# Side-chain recognition between a minibinder and a Cupriavidus surface protein

The target is an RT0821/Lpp0805 family surface protein from Cupriavidus, or possibly one domain of it.

Target sequence: MTSRNLLTALALCATLSGVTTPVDAYFEHPLSGTVIGSMNKTEKDELLRAVNGVLDDGADRTAVPWSYPATGSRTEIKGKLTPIKSTTDQGQSCRQLNIRLQRAQKSGNWTGWFCKQSDGRWLSRKVPN

Starting binder sequence: DKVVTMMRYILVLAADENGILYPKPVLAKVKITEKEDYYVVELEYEANAIQFNERFQVPKPPQ

Predicted complex (target, then binder):
Amino acid sequence: MTSRNLLTALALCATLSGVTTPVDAYFEHPLSGTVIGSMNKTEKDELLRAVNGVLDDGADRTAVPWSYPATGSRTEIKGKLTPIKSTTDQGQSCRQLNIRLQRAQKSGNWTGWFCKQSDGRWLSRKVPN
Amino acid sequence: DKVVTMMRYILVLAADENGILYPKPVLAKVKITEKEDYYVVELEYEANAIQFNERFQVPKPPQ
Repeated sequence: MTSRNLLTALALCATLSGVTTPVDAYFEHPLSGTVIGSMNKTEKDELLRAVNGVLDDGADRTAVPWSYPATGSRTEIKGKLTPIKSTTDQGQSCRQLNIRLQRAQKSGNWTGWFCKQSDGRWLSRKVPN
Repeated sequence: DKVVTMMRYILVLAADENGILYPKPVLAKVKITEKEDYYVVELEYEANAIQFNERFQVPKPPQ
């Protein structure tokens, strides 16, 4: 089923790409154009550390500023990490988090639920809301 | 401005339960707005139970 769904989805994508614009050539690597896609391992690790800190200790509806300084040719990253809601689901503490990032002319806005596991890690999953 | 909206598969780096990264194709809504010297690209997709909204600019090709 999963493999067939991927093939079916590719065929659908090909059908829709028949109505393409002159900009299609610029999207050979669409993820590299995003804030996340531009980040290296160190930058992602620092963001993840901040996310875990906010999930552990941040107050709901309170934006926590975060940034990573410019280094060499790499531009600064600025962001805000905002817990939105907190609930218990399937016996786990779960929090909805919004992450907003900006780097040069790139921006991203992520929203998702994270639930604390028995070992203390926060993992993303769907939570009924 | 000239605006085009399309659905495209993009490859994202998803994480499994253990944090191991793997490429995963996801269907994204792509909105492209043409400006004088660049295009504004907006992506909307879901991966790893997270809703992503991404925005960036692409310079126009030399013509």

All structures and binding effects described here come from computation, and none has been measured.

## 1. Mutant I50V

The starting design serves as the first template. Its Ile50, in the fourth strand, rests against Gly112, Phe114 and Ser124 of the target. Shortening it to valine is predicted to weaken binding greatly, and the mutant cannot be placed reliably on the target. Valine keeps the β-branch but has one carbon fewer, so the likely cause is an incompletely filled site. The template keeps Ile50.

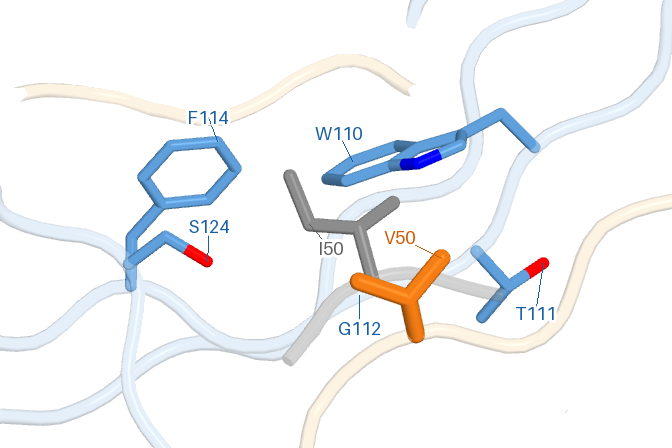
I50V near target Gly112, Phe114 and Ser124, with the old side chain in gray, the new one in orange and target residues in blue. Each close-up shows one of several predicted models, with close polar atoms joined by dashes; a bond that most other predictions lack is treated as absent in the text.

## 2. Mutant V4L/E17M

Val4, in the binder's first strand, has no lasting contact with the target, and the loop residue Glu17 only grazes target Arg121. Together, V4L and E17M are predicted to weaken binding. The binding mode becomes uncertain. Removing a negative charge near an arginine may contribute, but the effects of the two mutations cannot be separated, and neither is kept.

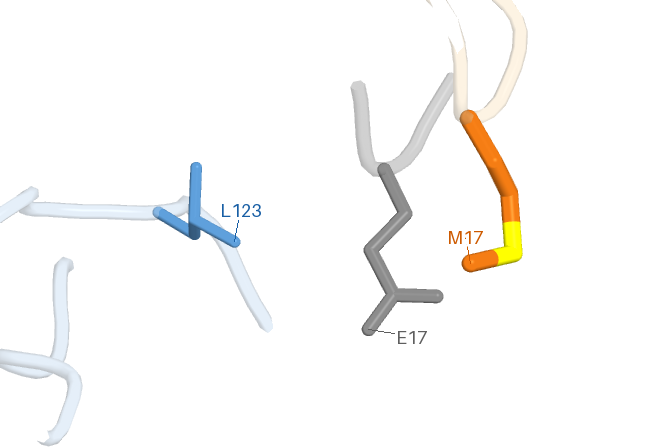
E17M overlaid on the template's pose, near target Leu123.

## 3. Mutant N53Y/E54D

Both mutations fall in the fourth strand. Binder Asn53 forms a main-chain hydrogen bond with target Asn109, while Glu54 lies against target Thr34 and hydrogen-bonds to Trp110. The pair is predicted to strengthen binding, and this mutant becomes the template.

The binder adopts a different pose. Tyr53 preserves the main-chain bond and also packs against Asn109, while the shorter Asp54 stays on Thr34 but loses the bond to Trp110. The broad tyrosine ring may cover the neighboring strand better, although the gain could come from either mutation or from the rearrangement.

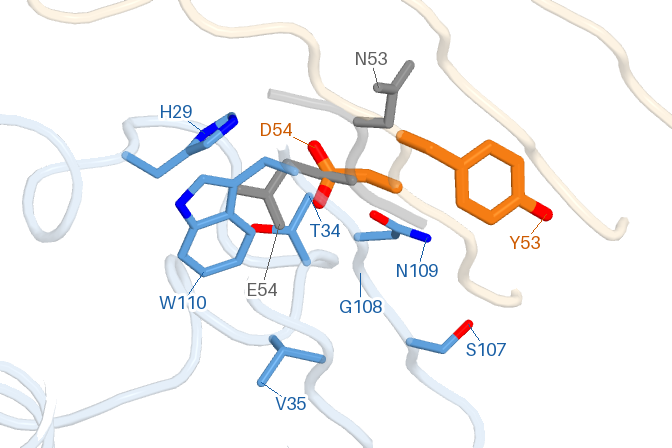
N53Y and E54D with target Thr34, Asn109 and Trp110.

## 4. Mutant N48F/F52I

Binder Asn48, in the loop before the fourth strand, touches target Thr21 and makes a hydrogen bond involving the backbone with Ser124. Binder Phe52 now contacts target Tyr26 and Trp110. Introducing N48F and F52I is predicted to weaken binding severely, and no dependable complex emerges. A bulky ring might disturb the loop, or isoleucine might be a poor substitute beside two aromatic residues. The template is unchanged.

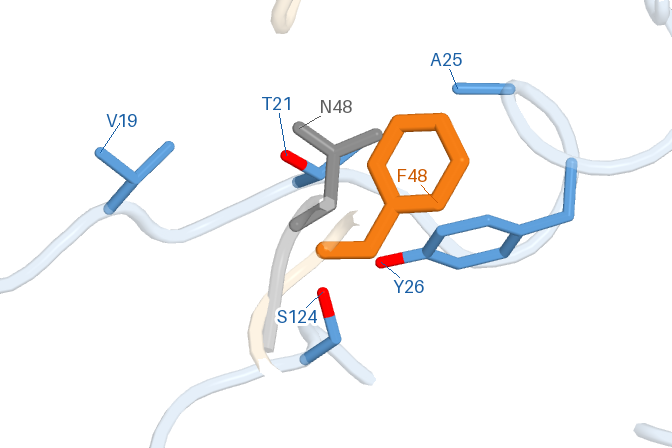
N48F overlaid on the template's pose, near target Thr21, Tyr26 and Ser124.

## 5. Mutant L11M

Leu11, in the binder's first strand, makes only glancing contact with target Pro30. Methionine here is predicted to weaken binding by a wide margin, so leucine stays.

Met11 has no steady partner, and the binder shifts. Its Ile32, Val41 and Val58 gain contacts with target Val23, Phe27 and Tyr26, respectively. Its Leu13 and Leu21 leave target Glu28 and Ala25, and its Tyr45 loses a hydrogen bond to His29. This exchange does not readily explain so large a penalty, but it shows that new hydrophobic contacts need not improve a design.

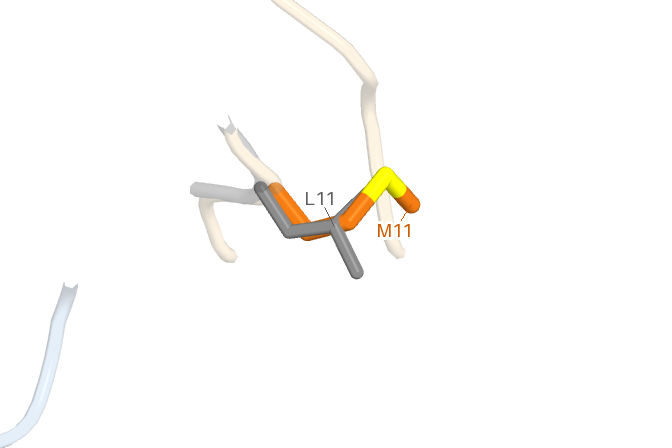
L11M with the earlier binder overlaid on the new pose and no target residue near enough to draw.

## 6. Mutant F52N

This mutation replaces the binder's Phe52, which contacts target Tyr26 and Trp110, with a small polar residue. Binding is predicted to weaken sharply, and the mutant finds no well-defined position on the target. Asparagine offers little nonpolar surface to those rings and is also less suited to a β-strand. Phe52 is retained, and its loss could by itself account for the result of mutant 4.

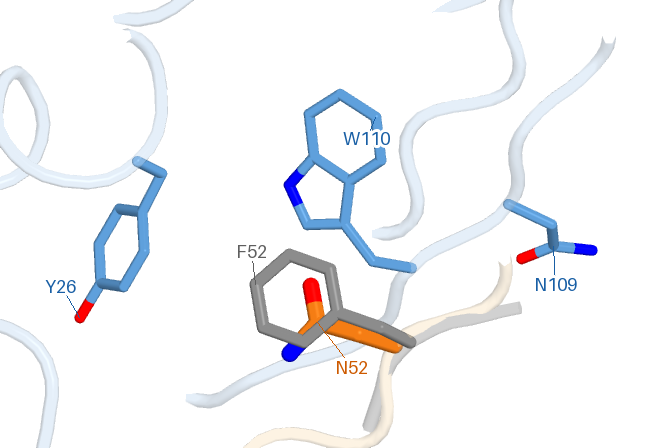
F52N overlaid on the template's pose, beside target Tyr26, Asn109 and Trp110.

## 7. Mutant D54M

Binder Asp54 sits against Thr34, in a loop of the target. Exchanging it for methionine is predicted to weaken binding substantially, leaving the pose unresolved. Length alone is an unlikely explanation, since the starting design accommodates glutamate. The loss of the carboxylate seems more relevant, and Asp54 remains.

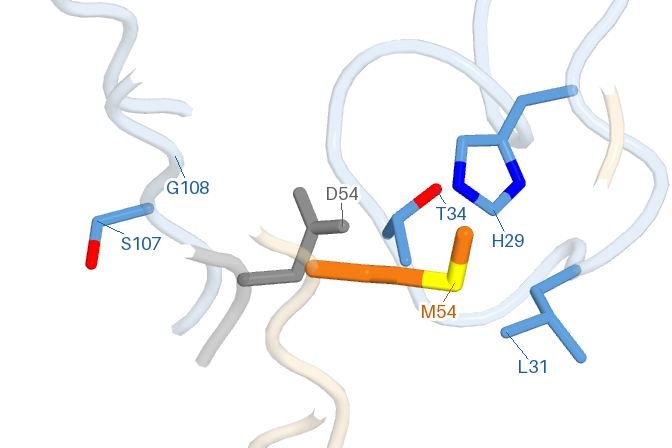
D54M overlaid on the template's pose, near target His29, Thr34 and Ser107.

## 8. Mutant L43V/D54L

Leu43, in the binder's third strand, brushes target Leu31, and Asp54 contacts target Thr34. With valine and leucine in their places, the prediction is for much weaker binding. No credible arrangement of the two chains is found, and both mutations are dropped. Leucine resembles aspartate in shape but is nonpolar, so the result fits a preference for acid at position 54, though L43V may share the blame.

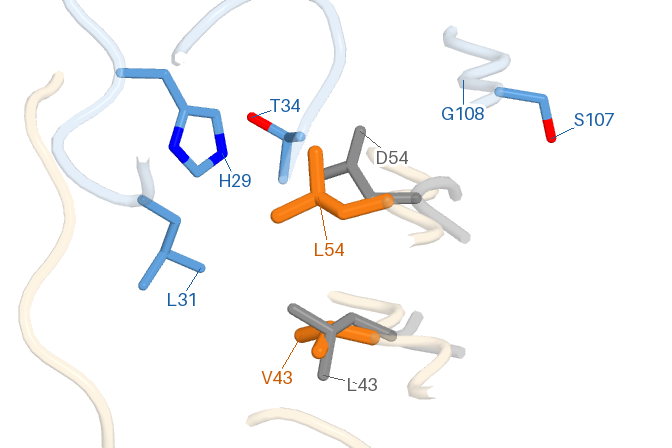
L43V and D54L overlaid on the template's pose, with target Leu31 and Thr34.

## 9. Mutant F52L/R55Y

In the template, Phe52 meets target Tyr26 and Trp110, and Arg55 pairs through its main chain with target Ser107. F52L combined with R55Y is predicted to weaken binding markedly. The model settles on no clear pose, and the template stands. Tyrosine could in principle make the same main-chain bond, so suspicion falls on position 52, where neither aliphatic replacement has been tolerated. Both, however, come with a second mutation.

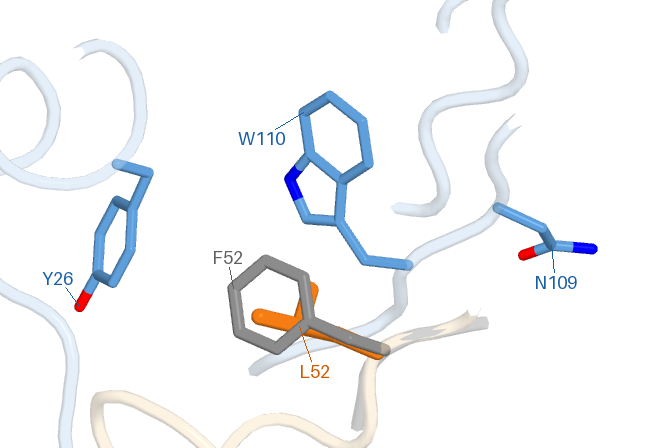
F52L overlaid on the template's pose, beside target Tyr26 and Trp110.

## 10. Mutant A49N

Ala49, in the binder loop leading into the fourth strand, lies against target Arg125 and Lys126. Asparagine at this position is predicted to strengthen binding, giving a new template.

Asn49 keeps the same two partners. The pose shifts so that binder Phe56 gains contact with target Lys106, while Ile50 moves off Gly112 and Phe52 off Tyr26. A small polar amide may suit the charged surroundings or the loop's conformation better than a methyl group does, but no new hydrogen bond appears to confirm this.

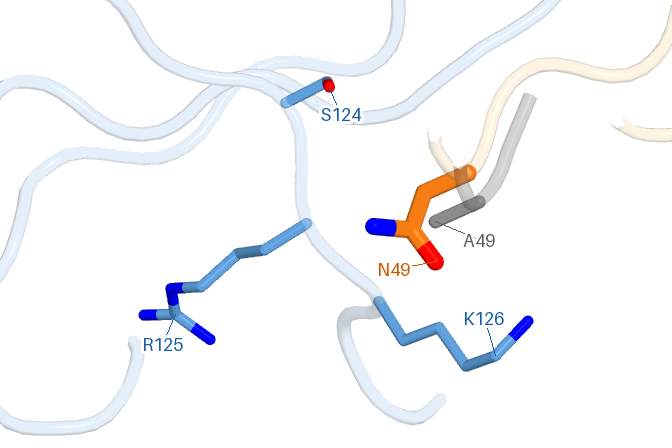
A49N with the earlier binder overlaid on the new pose, beside target Ser124, Arg125 and Lys126.

## 11. Mutant N49M/F56M

Binder Asn49 contacts target Arg125 and Lys126, and Phe56, farther along in the fourth strand, covers target Gly33, Thr34 and Lys106. Changing both to methionine is predicted to weaken binding drastically, with no trustworthy pose. A flat ring can lie closely over a glycine, which a flexible chain may do less well, and Met49 may be too long or nonpolar for its site. Either could be responsible, and neither is carried forward.

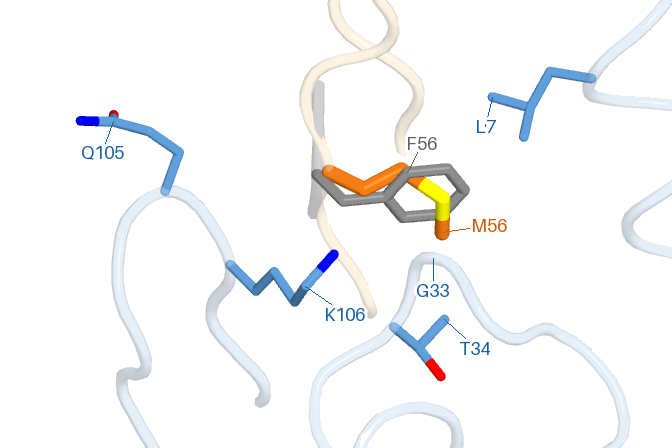
F56M overlaid on the template's pose, near target Gly33, Thr34 and Lys106.

## 12. Mutant P25I

Pro25 belongs to the binder's second strand and has no persistent target contact. Its replacement by isoleucine is predicted to weaken binding greatly, and the docking becomes indeterminate. Interface contacts do not explain this. Proline restricts the backbone and may help hold the binder in shape, and it stays in the template.

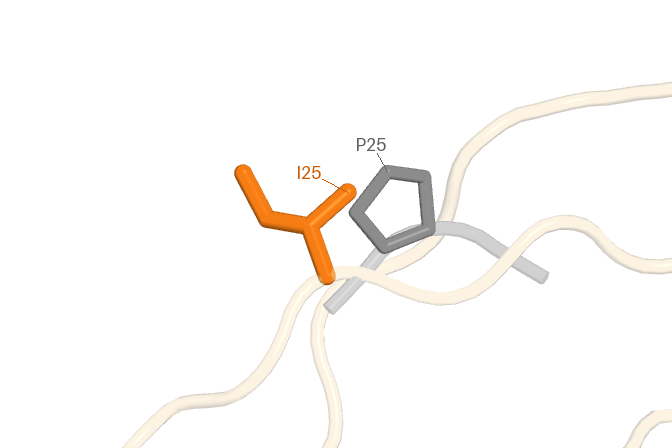
P25I, with no target residue close enough to be shown.

## 13. Mutant L21F/Q57R

Leu21, in the binder's second strand, lightly touches target Val19, Thr20 and Thr21. Gln57, in the fourth strand, packs against target Gln105 and hydrogen-bonds to it. Stronger binding is predicted for L21F with Q57R, and the template takes on both.

In a changed pose, Phe21 nestles against Ile36, Lys44 and Leu48, all in helices of the target. Arg57 keeps both interactions with Gln105. The two aliphatic residues and the hydrocarbon stem of the lysine offer a natural seat for a ring, so Phe21 is the more plausible source of the gain, although it is not tested alone.

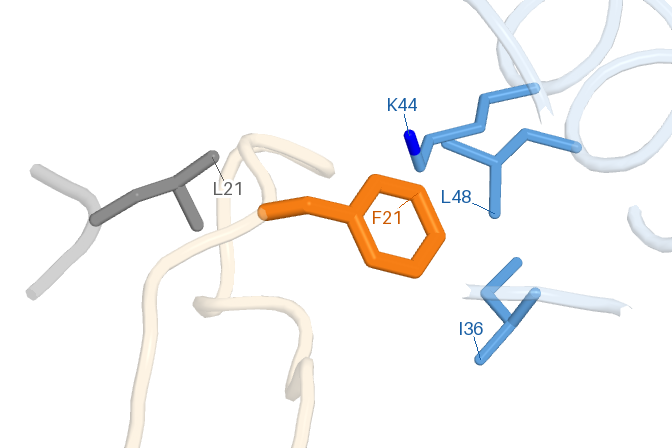
L21F with the earlier binder overlaid on the new pose, against target Ile36, Lys44 and Leu48.

## 14. Mutant L11A/G19F

Binder Leu11 now packs against target Leu31, and Gly19, in the second strand, just reaches target Leu48. The combination of L11A and G19F is predicted to weaken binding considerably and is set aside.

Ala11 only skims target Pro30 and Leu31, and Phe19 finds no stable partner. As the pose shifts, binder Phe21 also loses Leu48. Reduced hydrophobic packing is a likely cause, but it could follow from trimming the leucine, from giving up glycine's flexibility, or from both.

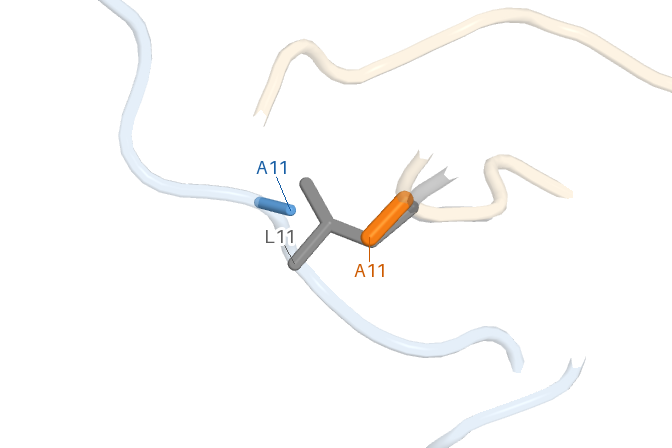
L11A in the binder, with the earlier binder overlaid on the new pose and the target's own Ala11 drawn.

## 15. Mutant F21V/Y53N

Binder Phe21 occupies the patch formed by target Ile36, Lys44 and Leu48, while Tyr53 packs on target Asn109 and shares a main-chain bond with it. Reducing them to valine and asparagine is predicted to weaken binding a great deal, so both rings are kept.

Asn53 maintains both kinds of contact with Asn109, whereas Val21 no longer holds on to the target. The pose shifts, parting binder Leu13 from target Ile36 and binder Glu17 from Arg121 and Leu123. This pattern points to Phe21 as an anchor for its neighbors, without excluding a role for Tyr53.

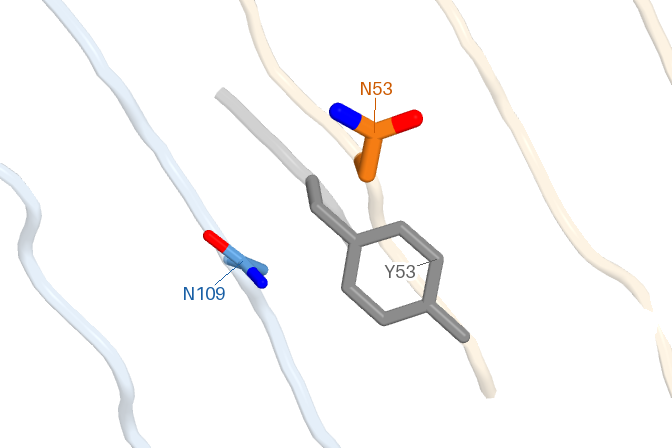
Y53N beside target Asn109.

## 16. Mutant Y9I/D54Q

Tyr9, in the binder's first strand, makes no consistent target contact. Asp54 lies on target Thr34 and, in the current template, hydrogen-bonds to Trp110. Y9I together with D54Q is predicted to weaken binding heavily, and the complex loses its defined geometry. Glutamine is polar but uncharged, so the result again fits a preference for a carboxylate, although Y9I could also disturb the fold. Neither mutation is adopted.

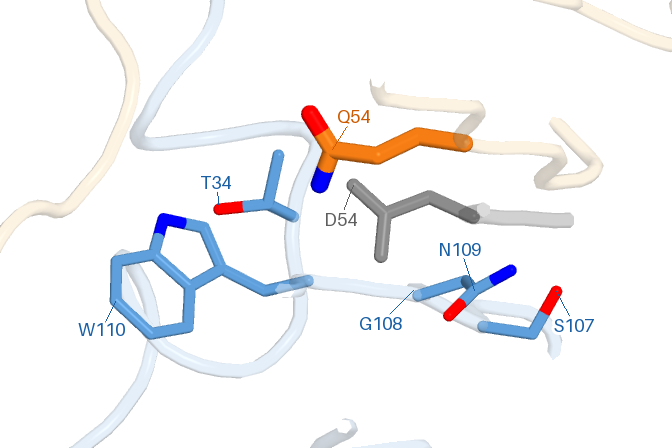
D54Q near target Thr34, Asn109 and Trp110.

## What the target asks of a binder

The best design is mutant 13, which carries L21F, A49N, N53Y, E54D and Q57R. It is predicted to bind far more strongly than the starting design, and its interface is modelled with confidence.

Final binder sequence: DKVVTMMRYILVLAADENGIFYPKPVLAKVKITEKEDYYVVELEYEANNIQFYDRFRVPKPPQ

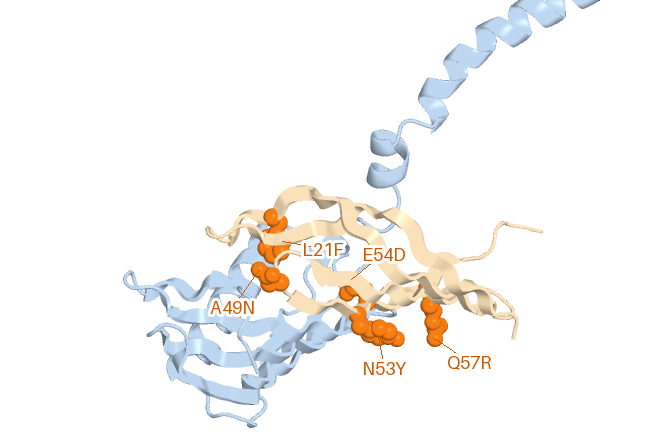
The final complex, with the target in pale blue, the binder in pale orange and the side chains that differ from the start as orange spheres.

The predictions favor a binder that pairs its fourth strand with a strand of the target, through main-chain bonds from Gln51, Tyr53 and Arg55 to target Thr111, Asn109 and Ser107. The intervening side chains appear closely specified. Position 50 prefers isoleucine to valine against target Phe114 and Ser124, and position 52 favors phenylalanine against Trp110. Position 54 favors an acid near Thr34 and Trp110. Phenylalanine at 56 covers Gly33, Thr34 and Lys106, although its contribution is not isolated.

Flanking this strand, the models favor asparagine at 49 beside target Arg125 and Lys126, and a long polar residue at 57 for Gln105. Binder Glu46 forms a salt bridge with Lys126, and Asn48 bonds to Ser124. A second, hydrophobic area places binder Phe21 on target Ile36, Lys44 and Leu48, supported by Leu13 on Ile36 and Leu11 on Leu31, with Glu17 reaching Arg121 and Leu123.

The predictions argue against shrinking the side chains at 21, 50, 52 or 56 and against neutralizing position 54, with the evidence at 21 and 56 coming only from paired mutations. They also discourage treating residues with little target contact as free to change, since single replacements of Leu11 and Pro25 each carry a large predicted cost.